Researcher: Here is the target, a DUF2087 domain-containing protein from Planctomycetota: MAAGRDSVQIKRIRNEVLVALRTVYPAAMQADQIMRSLLPLFPTLEFDAFRRDLHYLLEKGYLLRVVSEHEADERLTAWRRRWFRLSVTGMEIADELITDPALSDS
And here is the starting antibody Fv, heavy chain then light: VH: QVQLQQSGPELVRPGVSVKISCKGSGYTSTRSSNHWVKQSHAESLEWIGVISFYDRGTNYNQKFKDKATMTVDISSSTAYLELARLTSEDSAIYYCARFTLDYGLNIYWGQGTLVTVSS VL: DIVMTQTPKFLLVSAGDKVTITCKASQSVYMLATWYQQKPGQSPKLLIYYTSNRHTGVPDRFTGSGYGTDFTFTISTVQAEDLAVYFCQQLYRSPYTFGGGTKVEIK

Folding the sequences together gives this model.
């Protein structure tokens, strides 16, 4: 359980993804770049757990995947190389987290 | 307003250990990490490592792995750096740098702790 | 380790001059470069994060640009209070290495 992630940790990582992407909005970042922007804060973060956090945020509609028209099959692109940006809803959530950091803990 | 207060200067003999503290205030500690940096002279900054206040996870510069030990007290927002078996090459100013991610990346620095190793 | 090669090492300029400092990374760090100012007798202060984002309260005369391996930091109109050593740092891959610094002095 020490290496496992509890619900509070998961929520904090997910919120920090939104805040990080807010700094480059409306531009996109690769999944690997997003994770590396968090590693100075969360040095033990691993990509498999992080990928599940990105997937969750996609399902919530807070992220949008940016796909090049030259990709033969978007599902074949490795997760580390996939590009993501905030949706408008995601940007609004990120702004709320920035203005009231206490919300990120609940 | 984020503030970092480091412990005072250390004048020590070779071979002993010292433990430097860095206490933070004005932010939520669970959203932060503490980096330690060595400044041997005005144009030499070396990254020692990082420790998370979230889970106490660490990442060390391999150069300092056998020299430095980082710990935190999450409840008091205090980070510690212990330097073992000191030599004159360890004489430097040691900074804590507290990383937070609010409105983008924020990096706050302590005032530095001078460590002087003399025989 | 990623080497950050910072140039020039020293600049002597007049107030009002433009100052340009570069850092070259030995491999791509994407946009994960930062810039600090360290005034005499003080600790470093964050100026620019992630290549081009000014930290809160940093004057507009400080700008950054670049991507990948080549990064540029500029003071558009240098002021007497800008006398300092400036450092870059990459935050892409540990160890998070610094450039060798640039000492800026004002005539």
Which part of the target does the antibody cover?

Modeller: A patch built from helices and the loop after them. H: marks the heavy chain and L: the light; residues without a prefix belong to the target. Numbers simply count along each chain. The heavy chain lies over Gln9, Arg12 and Glu16 on one helix and over the Pro40 to Thr44 stretch. The light chain covers Gln33, Arg36 and Ser37 on another helix, plus Met29. Every structure and every binding effect we discuss is computed, not measured, so whether any of these antibodies really binds is unknown.

Researcher: Start with H:Y54V + L:Y92K, one substitution in CDR-H2 and one in CDR-L3. How does that variant do?

Modeller: Its predicted effect is neutral, so the parent stays as it was. H:Tyr54 touches Gln9, Arg12 and Phe42, and its side chain hydrogen-bonds to Gln9's backbone; H:Val54 keeps only Gln9. L:Lys92 still lies against Arg36 and keeps its own backbone hydrogen bond there. H:Arg31 loses its salt bridge with Glu16, while L:Tyr30 gains a hydrogen bond to Asp32. Perhaps these changes offset one another.

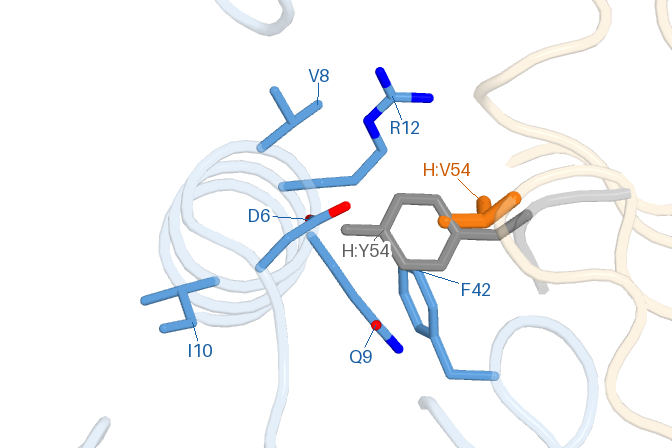
H:Y54V, with the old side chain in gray, the new one in orange, and target residues including Gln9, Arg12 and Phe42 in blue. The close-ups each come from a single predicted structure, whose polar contacts are dashed; some don't hold up in repeat predictions, and the text doesn't count them.

Researcher: Next is H:V50W + H:L101I + L:R93T, which touches CDR-H2, CDR-H3 and CDR-L3.

Modeller: It is predicted to be very harmful, and the parent is kept. H:Val50 sits against Pro43, H:Leu101 against Glu16 and Leu41, and L:Arg93 close to the like-charged Arg36. The model finds no dependable placement for the variant, so its new contacts can't be read. One likely problem is the size of tryptophan at position 50, though the three substitutions aren't separated.

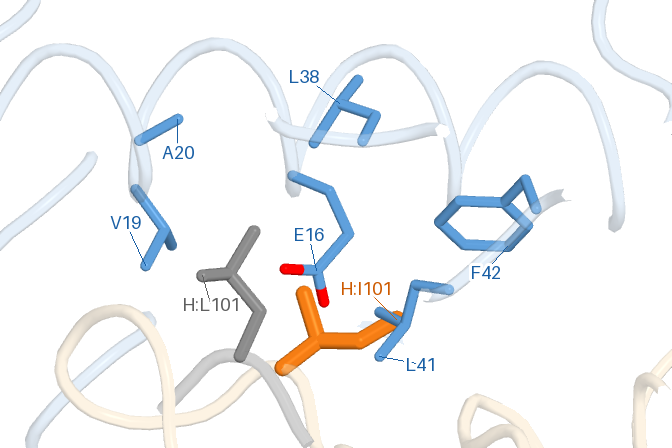
H:L101I, laid onto the earlier design's pose, near target residues Glu16, Val19 and Leu41.

Researcher: What about H:F99H + L:Y30G, in CDR-H3 and CDR-L1?

Modeller: This one comes out ahead in the prediction and becomes the new parent. The contacts don't explain why. H:Phe99 rests on Pro40, whereas H:His99 only grazes Pro40 and Leu41. L:Tyr30 leans on Gln33, and L:Gly30 has little left to reach it with. L:Tyr92 now covers Gln33 instead, but H:Tyr54 loses its contact and hydrogen bond with Gln9. The gain belongs to the pair, not to either substitution.

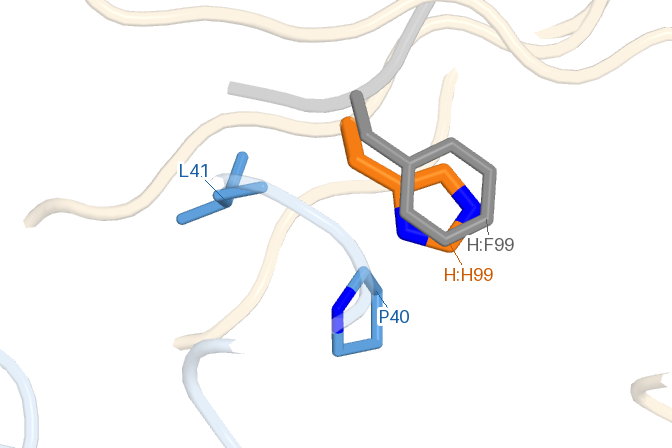
H:F99H beside target residues Pro40 and Leu41.

Researcher: On that parent, consider H:Y54F + H:D102S + H:Y103K, one in CDR-H2 and two in CDR-H3.

Modeller: Predicted affinity rises, and all three substitutions are carried forward. H:Phe54 keeps the contacts H:Tyr54 has with Arg12 and Phe42. In this parent the tyrosine makes no hydrogen bond, so losing its hydroxyl probably costs little. H:Ser102 drops a faint contact with Val19, Thr23 and Ile98. H:Tyr103 lies against Arg22, Asp95 and Ile98, while H:Lys103 just brushes Val19. Fewer contacts don't account for a gain, and no single change can claim it.

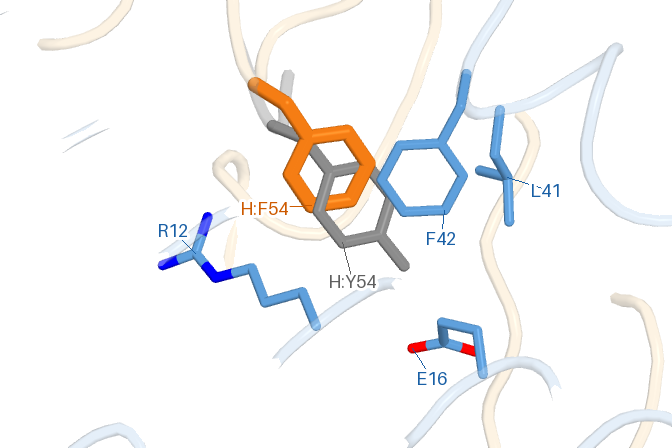
H:Y54F among target residues Arg12, Glu16, Leu41 and Phe42.

Researcher: Now H:F54L + L:L32N + L:Y92K, which returns to CDR-H2 and CDR-L3 and adds CDR-L1.

Modeller: Predicted affinity falls sharply, so the parent is unchanged. There, H:Phe54 covers Arg12 and Phe42, L:Leu32 covers Arg36 and Ser37, and L:Tyr92 bonds to both Asp32 and Arg36. The variant has no reliable pose to compare. Polar asparagine is probably a poorer partner than leucine for close packing at position 32, but the blame can't be divided among the three.

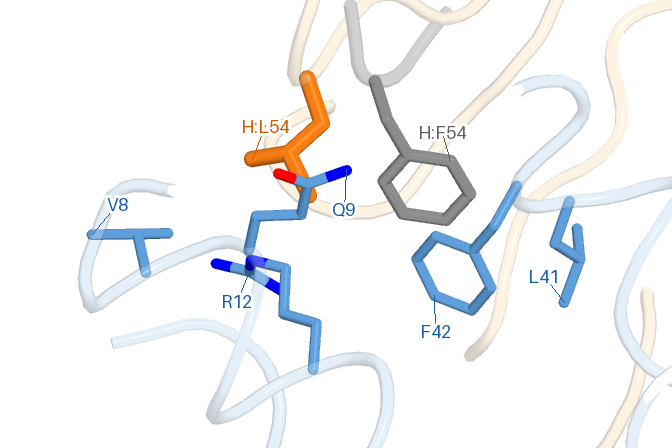
H:F54L near target residues Gln9, Arg12, Leu41 and Phe42.

Researcher: Then H:F54Y + H:T58S + L:G30Y, two in CDR-H2 and one in CDR-L1?

Modeller: It is predicted to impair binding, and the parent stands. H:Tyr54 gains a hydrogen bond to Asp6 and contact with Gln9, but gives up Phe42. H:Ser58 keeps the threonine's light touch on Pro43 and Thr44. L:Tyr30 regains Gln33, yet its neighbors lose ground: L:Met31's backbone bond to Gln33, L:Tyr50's contact with Ser37 and L:Tyr92's backbone bond to Arg36 all go. A bulky residue at L:30 may disturb them.

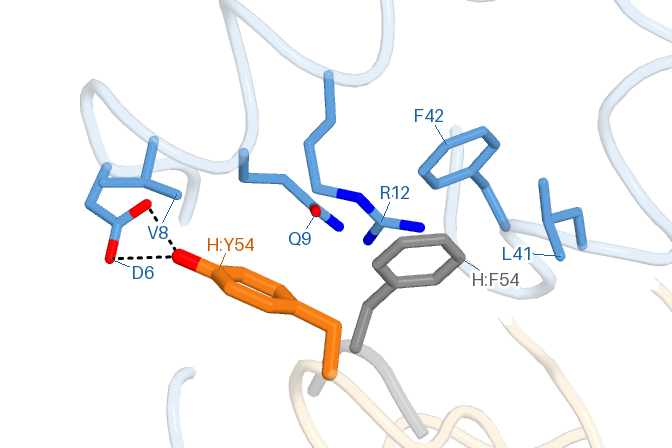
H:F54Y near target residues Asp6, Gln9, Arg12 and Phe42.

Researcher: How does H:V50L + L:G30N + L:Y92T fare, spread over CDR-H2, CDR-L1 and CDR-L3?

Modeller: It comes out behind in the prediction, so nothing is carried forward. H:Leu50 adds Pro40 to the valine's contact with Pro43, and L:Asn30 hydrogen-bonds to Gln33. Against that, L:Thr92 loses the tyrosine's hydrogen bonds to Asp32 and Arg36 and keeps only a slight touch on Arg36. L:Met31's bond to Gln33 and L:Tyr50's contact with Ser37 vanish too. Threonine is probably too small to replace the tyrosine.

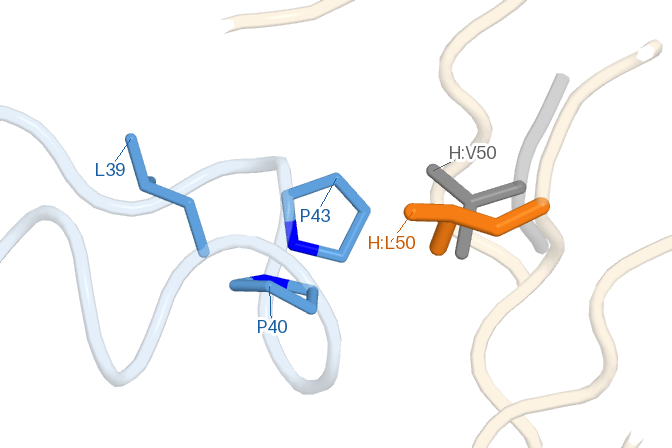
H:V50L beside target residues Leu39, Pro40 and Pro43.

Researcher: Next, H:H35I + L:M31I + L:L32R, one in CDR-H1 and two in CDR-L1.

Modeller: The predicted effect is strongly negative, and the parent remains. H:His35 uses its side chain to hydrogen-bond to Pro40's backbone; isoleucine's side chain can't do that, which may be part of the trouble. L:Met31 sits against Val24 and Met29, and L:Leu32 against Arg36 and Ser37. With no trustworthy pose for the variant, the three effects can't be told apart.

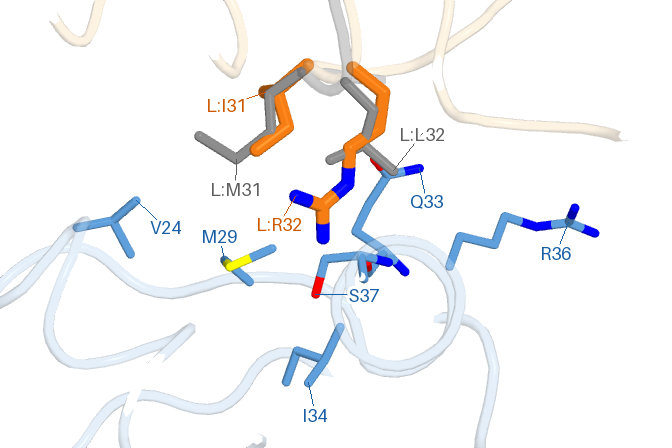
L:M31I and L:L32R, laid onto the earlier design's pose, near target residues Val24, Met29, Arg36 and Ser37.

Researcher: And H:N59F + L:G30L + L:L32E, in CDR-H2 and CDR-L1?

Modeller: Predicted binding is badly impaired, and the parent is retained. H:Asn59 makes only slight contact with Pro43 and L:Gly30 only slight contact with Gln33, so the main contact at stake is L:Leu32 on Arg36 and Ser37. Glutamate's charge is opposite to Arg36's, but any attraction evidently doesn't rescue the variant. Its pose is too uncertain to say more.

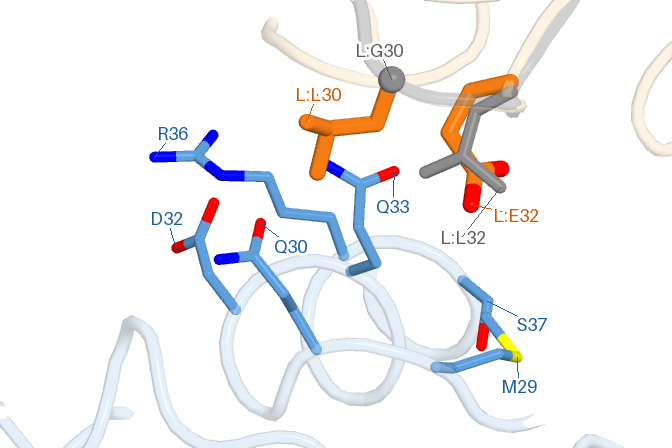
L:L32E and L:G30L, laid onto the earlier design's pose, near target residues Gln33, Arg36 and Ser37.

Researcher: What happens with H:L101H + L:V29L + L:L32W, in CDR-H3 and CDR-L1?

Modeller: It falls far behind in the prediction, so the parent holds. The edited positions look busier, not poorer. H:His101 keeps Glu16 and Leu41 and adds a hydrogen bond to Glu16, and L:Trp32 bonds to Gln33 and reaches Met29. L:Leu29 changes little. However, L:Trp32 leaves Arg36, and L:Met31, L:Tyr50 and L:Tyr92 lose contacts with Gln33, Ser37 and Asp32. Bulky tryptophan may be displacing its neighbors.

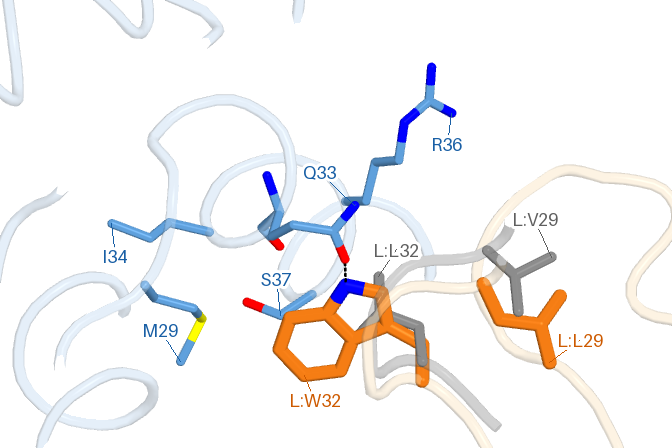
L:L32W and L:V29L near target residues Met29, Gln33, Arg36 and Ser37.

Researcher: Try H:F54W + H:G104Y + L:Y96R, spanning CDR-H2, CDR-H3 and CDR-L3.

Modeller: This variant is predicted to be very harmful and is dropped. In the parent, H:Phe54 holds Arg12 and Phe42, H:Gly104 skims Val19 and Thr23, and L:Tyr96 rests on Pro40. The variant's placement is unreliable. Added bulk at H:54 and H:104 is a plausible cause, but so is losing the aromatic ring at L:96.

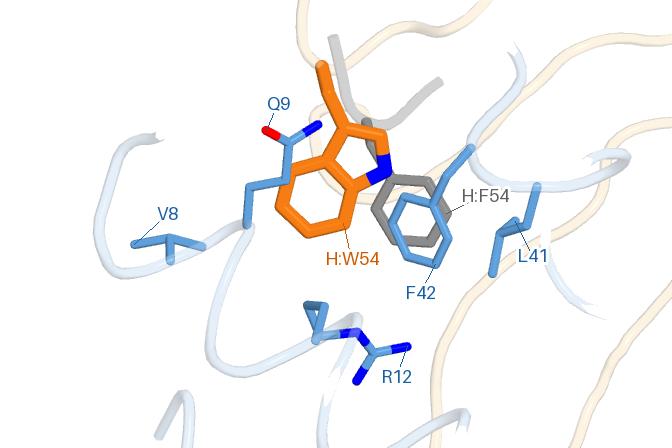
H:F54W near target residues Gln9, Arg12, Leu41 and Phe42.

Researcher: Now H:N59D + H:L101I + L:L32Y, in CDR-H2, CDR-H3 and CDR-L1.

Modeller: Predicted affinity drops by a large margin, and the parent stays. H:Asn59 matters little to the parent's contacts, but H:Leu101 covers Glu16 and Leu41, and L:Leu32 covers Arg36 and Ser37. No dependable pose emerges, so the contacts offer no explanation. H:Ile101 has now appeared in two badly placed variants, each time with other substitutions.

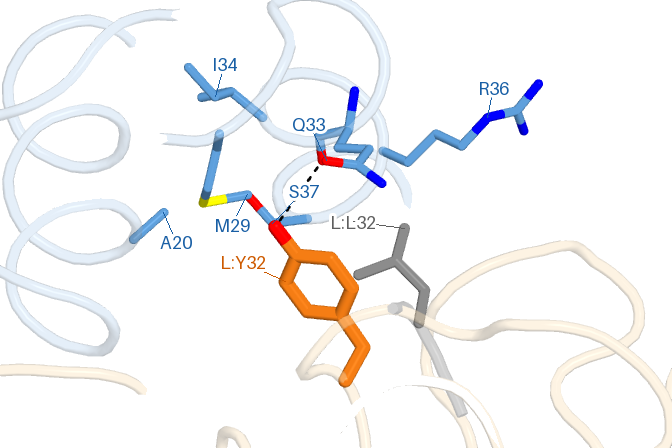
L:L32Y near target residues Met29, Gln33, Arg36 and Ser37.

Researcher: How about a light-chain variant, L:V29G + L:L32I + L:Y50L, with two substitutions in CDR-L1 and one in CDR-L2?

Modeller: It is predicted to impair binding severely, so the parent is kept. L:Ile32 holds Ser37 but loses Arg36. L:Leu50 holds Thr23 but loses Ser37. L:Gly29 gives up a faint contact with Gln33, L:Met31 comes away from Met29 and Gln33, and L:Tyr92 loses its side-chain bond to Arg36. The light chain's grip loosens broadly, perhaps partly because leucine lacks tyrosine's aromatic ring.

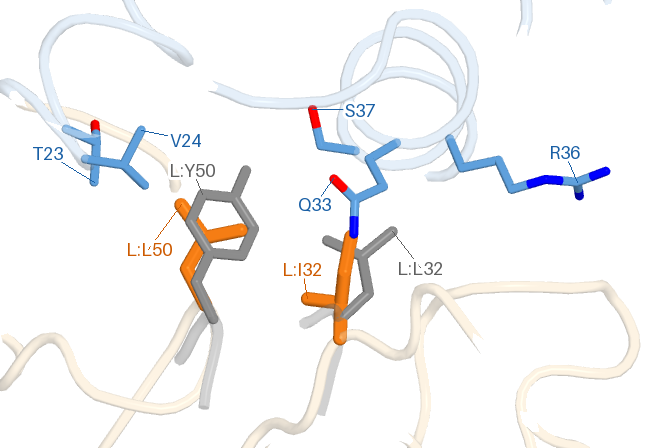
L:L32I and L:Y50L near target residues Thr23, Arg36 and Ser37.

Researcher: And L:L32M + L:Y92R, in CDR-L1 and CDR-L3?

Modeller: The predicted effect is heavily negative, and neither substitution is kept. The parent's L:Leu32 covers Arg36 and Ser37, while L:Tyr92 bonds to Asp32 and Arg36. The variant has no settled pose. Arginine would bring a like charge toward Arg36, but L:Lys92 was neutral in the first variant, so charge alone is a shaky explanation.

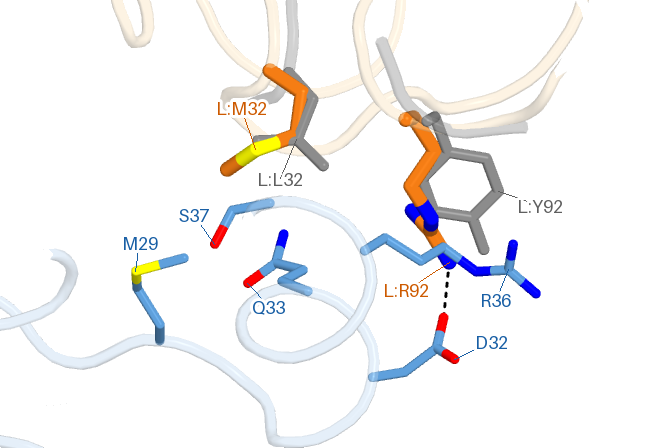
L:Y92R and L:L32M near target residues Asp32, Gln33, Arg36 and Ser37.

Researcher: Next, H:G57S + H:L101Y + L:Y92H, one each in CDR-H2, CDR-H3 and CDR-L3.

Modeller: It lands far behind in the prediction, and the parent is unchanged. The contacts hardly explain that. H:Ser57 gains Thr44, and H:Tyr101 keeps Glu16 and Leu41 while its side chain adds a hydrogen bond to Ser37's backbone. L:His92 stays on Arg36 but trades the tyrosine's side-chain bonds to Asp32 and Arg36 for one to Gln33. That trade may hurt, though it hasn't been tested alone.

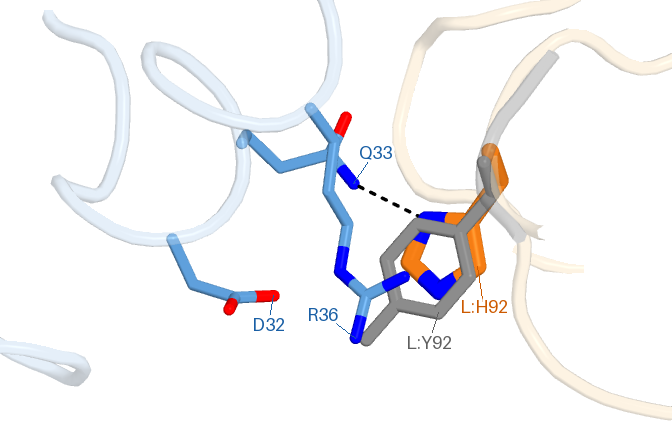
L:Y92H near target residues Asp32, Gln33 and Arg36.

Researcher: What does H:S32N + H:N59G + H:L101N do, across the three heavy-chain CDRs?

Modeller: It is predicted to be harmless but no improvement, so the parent stays. H:Asn101 keeps Glu16 and Leu41 and adds a hydrogen bond to Glu16, which may make up for being less greasy than leucine. H:Asn32 and H:Gly59 keep their predecessors' faint contacts with Leu41 and Pro43. Elsewhere, H:Thr30 loses a backbone bond to Arg12.

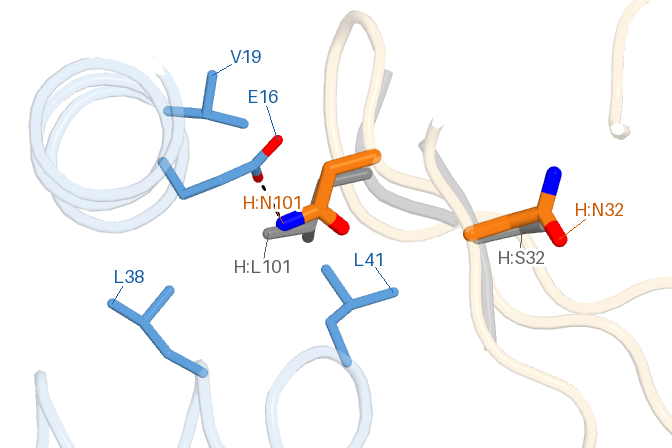
H:L101N and H:S32N near target residues Glu16, Val19 and Leu41.

Researcher: Then H:G57S + H:K103F + L:G30D, in CDR-H2, CDR-H3 and CDR-L1?

Modeller: Predicted affinity falls, and the parent is retained. H:Ser57 again gains Thr44, and L:Asp30 hydrogen-bonds to Gln33. H:Phe103 swaps a slight touch on Val19 for one on Glu96. Meanwhile L:Met31 loses its bond to Gln33, L:Tyr50 its contact with Ser37 and L:Tyr92 its bond to Asp32. As with tyrosine and asparagine at L:30, the local gain may come at the neighbors' expense.

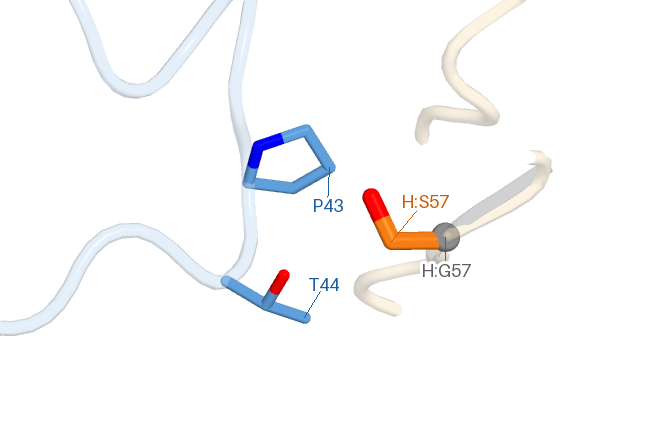
H:G57S beside target residues Pro43 and Thr44.

Researcher: Consider H:H99R + H:N106Q + L:N53K, two in CDR-H3 and one in CDR-L2.

Modeller: It is predicted to improve binding and becomes the parent. H:Arg99, longer than histidine, lies against Leu41 and its side chain hydrogen-bonds to Ser37's backbone. L:Lys53 settles on Thr23, which asparagine only grazes. H:Gln106, like H:Asn106, has no steady contact. H:Leu101 also reaches Arg12, and H:Lys103 reaches Glu96, its opposite in charge. H:Ser33 switches its hydrogen bond from Pro40's backbone to Leu41's, and H:Thr30 loses its bond to Arg12. The added reach probably helps, but the three substitutions share the credit.

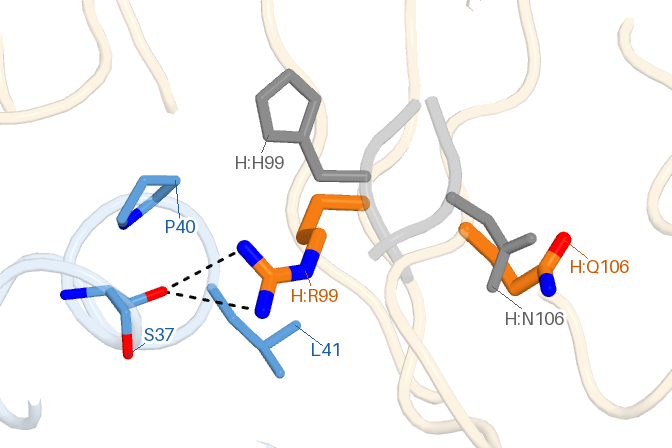
H:H99R and H:N106Q near target residues Ser37, Pro40 and Leu41.

Researcher: Which design is the overall best?

Modeller: That latest parent, which is predicted to bind far better than the start. It combines H:Y54F + H:F99R + H:D102S + H:Y103K + H:N106Q + L:Y30G + L:N53K.
Final antibody Fv, heavy chain then light: VH: QVQLQQSGPELVRPGVSVKISCKGSGYTSTRSSNHWVKQSHAESLEWIGVISFFDRGTNYNQKFKDKATMTVDISSSTAYLELARLTSEDSAIYYCARRTLSKGLQIYWGQGTLVTVSS VL: DIVMTQTPKFLLVSAGDKVTITCKASQSVGMLATWYQQKPGQSPKLLIYYTSKRHTGVPDRFTGSGYGTDFTFTISTVQAEDLAVYFCQQLYRSPYTFGGGTKVEIK

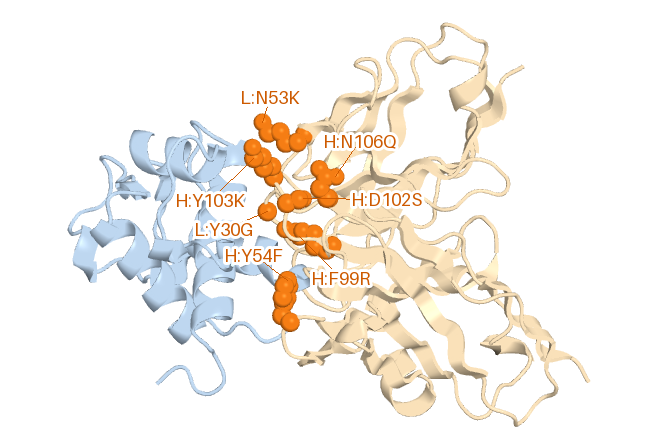
The whole final complex, with the target in pale blue, the binder in pale orange, and the side chains that differ from the start as orange spheres.

Researcher: So what does this target want from a binder?

Modeller: On the heavy chain, the predictions favor phenylalanine at H:54, against Arg12 and Phe42; leucine, tyrosine and tryptophan there all sit in variants that fall behind. They favor small valine at H:50 beside Pro43, and histidine at H:35 for Pro40's backbone. At H:99, a long arginine that reaches Ser37 and Leu41 looks best. Leucine suits H:101, where asparagine is the only neutral replacement tried.

On the light chain, leucine at L:32 is the clearest preference: all seven replacements, whether greasy, polar, charged or aromatic, sit in variants that fall far behind. Tyrosine is favored at L:50 for Thr23 and Ser37, at L:92 for Asp32 and Arg36, and at L:96 for Pro40, although lysine at L:92 was neutral in the starting design. Glycine is favored at L:30, since larger residues can gain Gln33 while neighboring contacts disappear.

Avoid bulk beside Pro43, and don't judge a substitution by its own new contacts alone. Nearly all of this rests on combined substitutions, so treat each preference as a computed lead to test singly.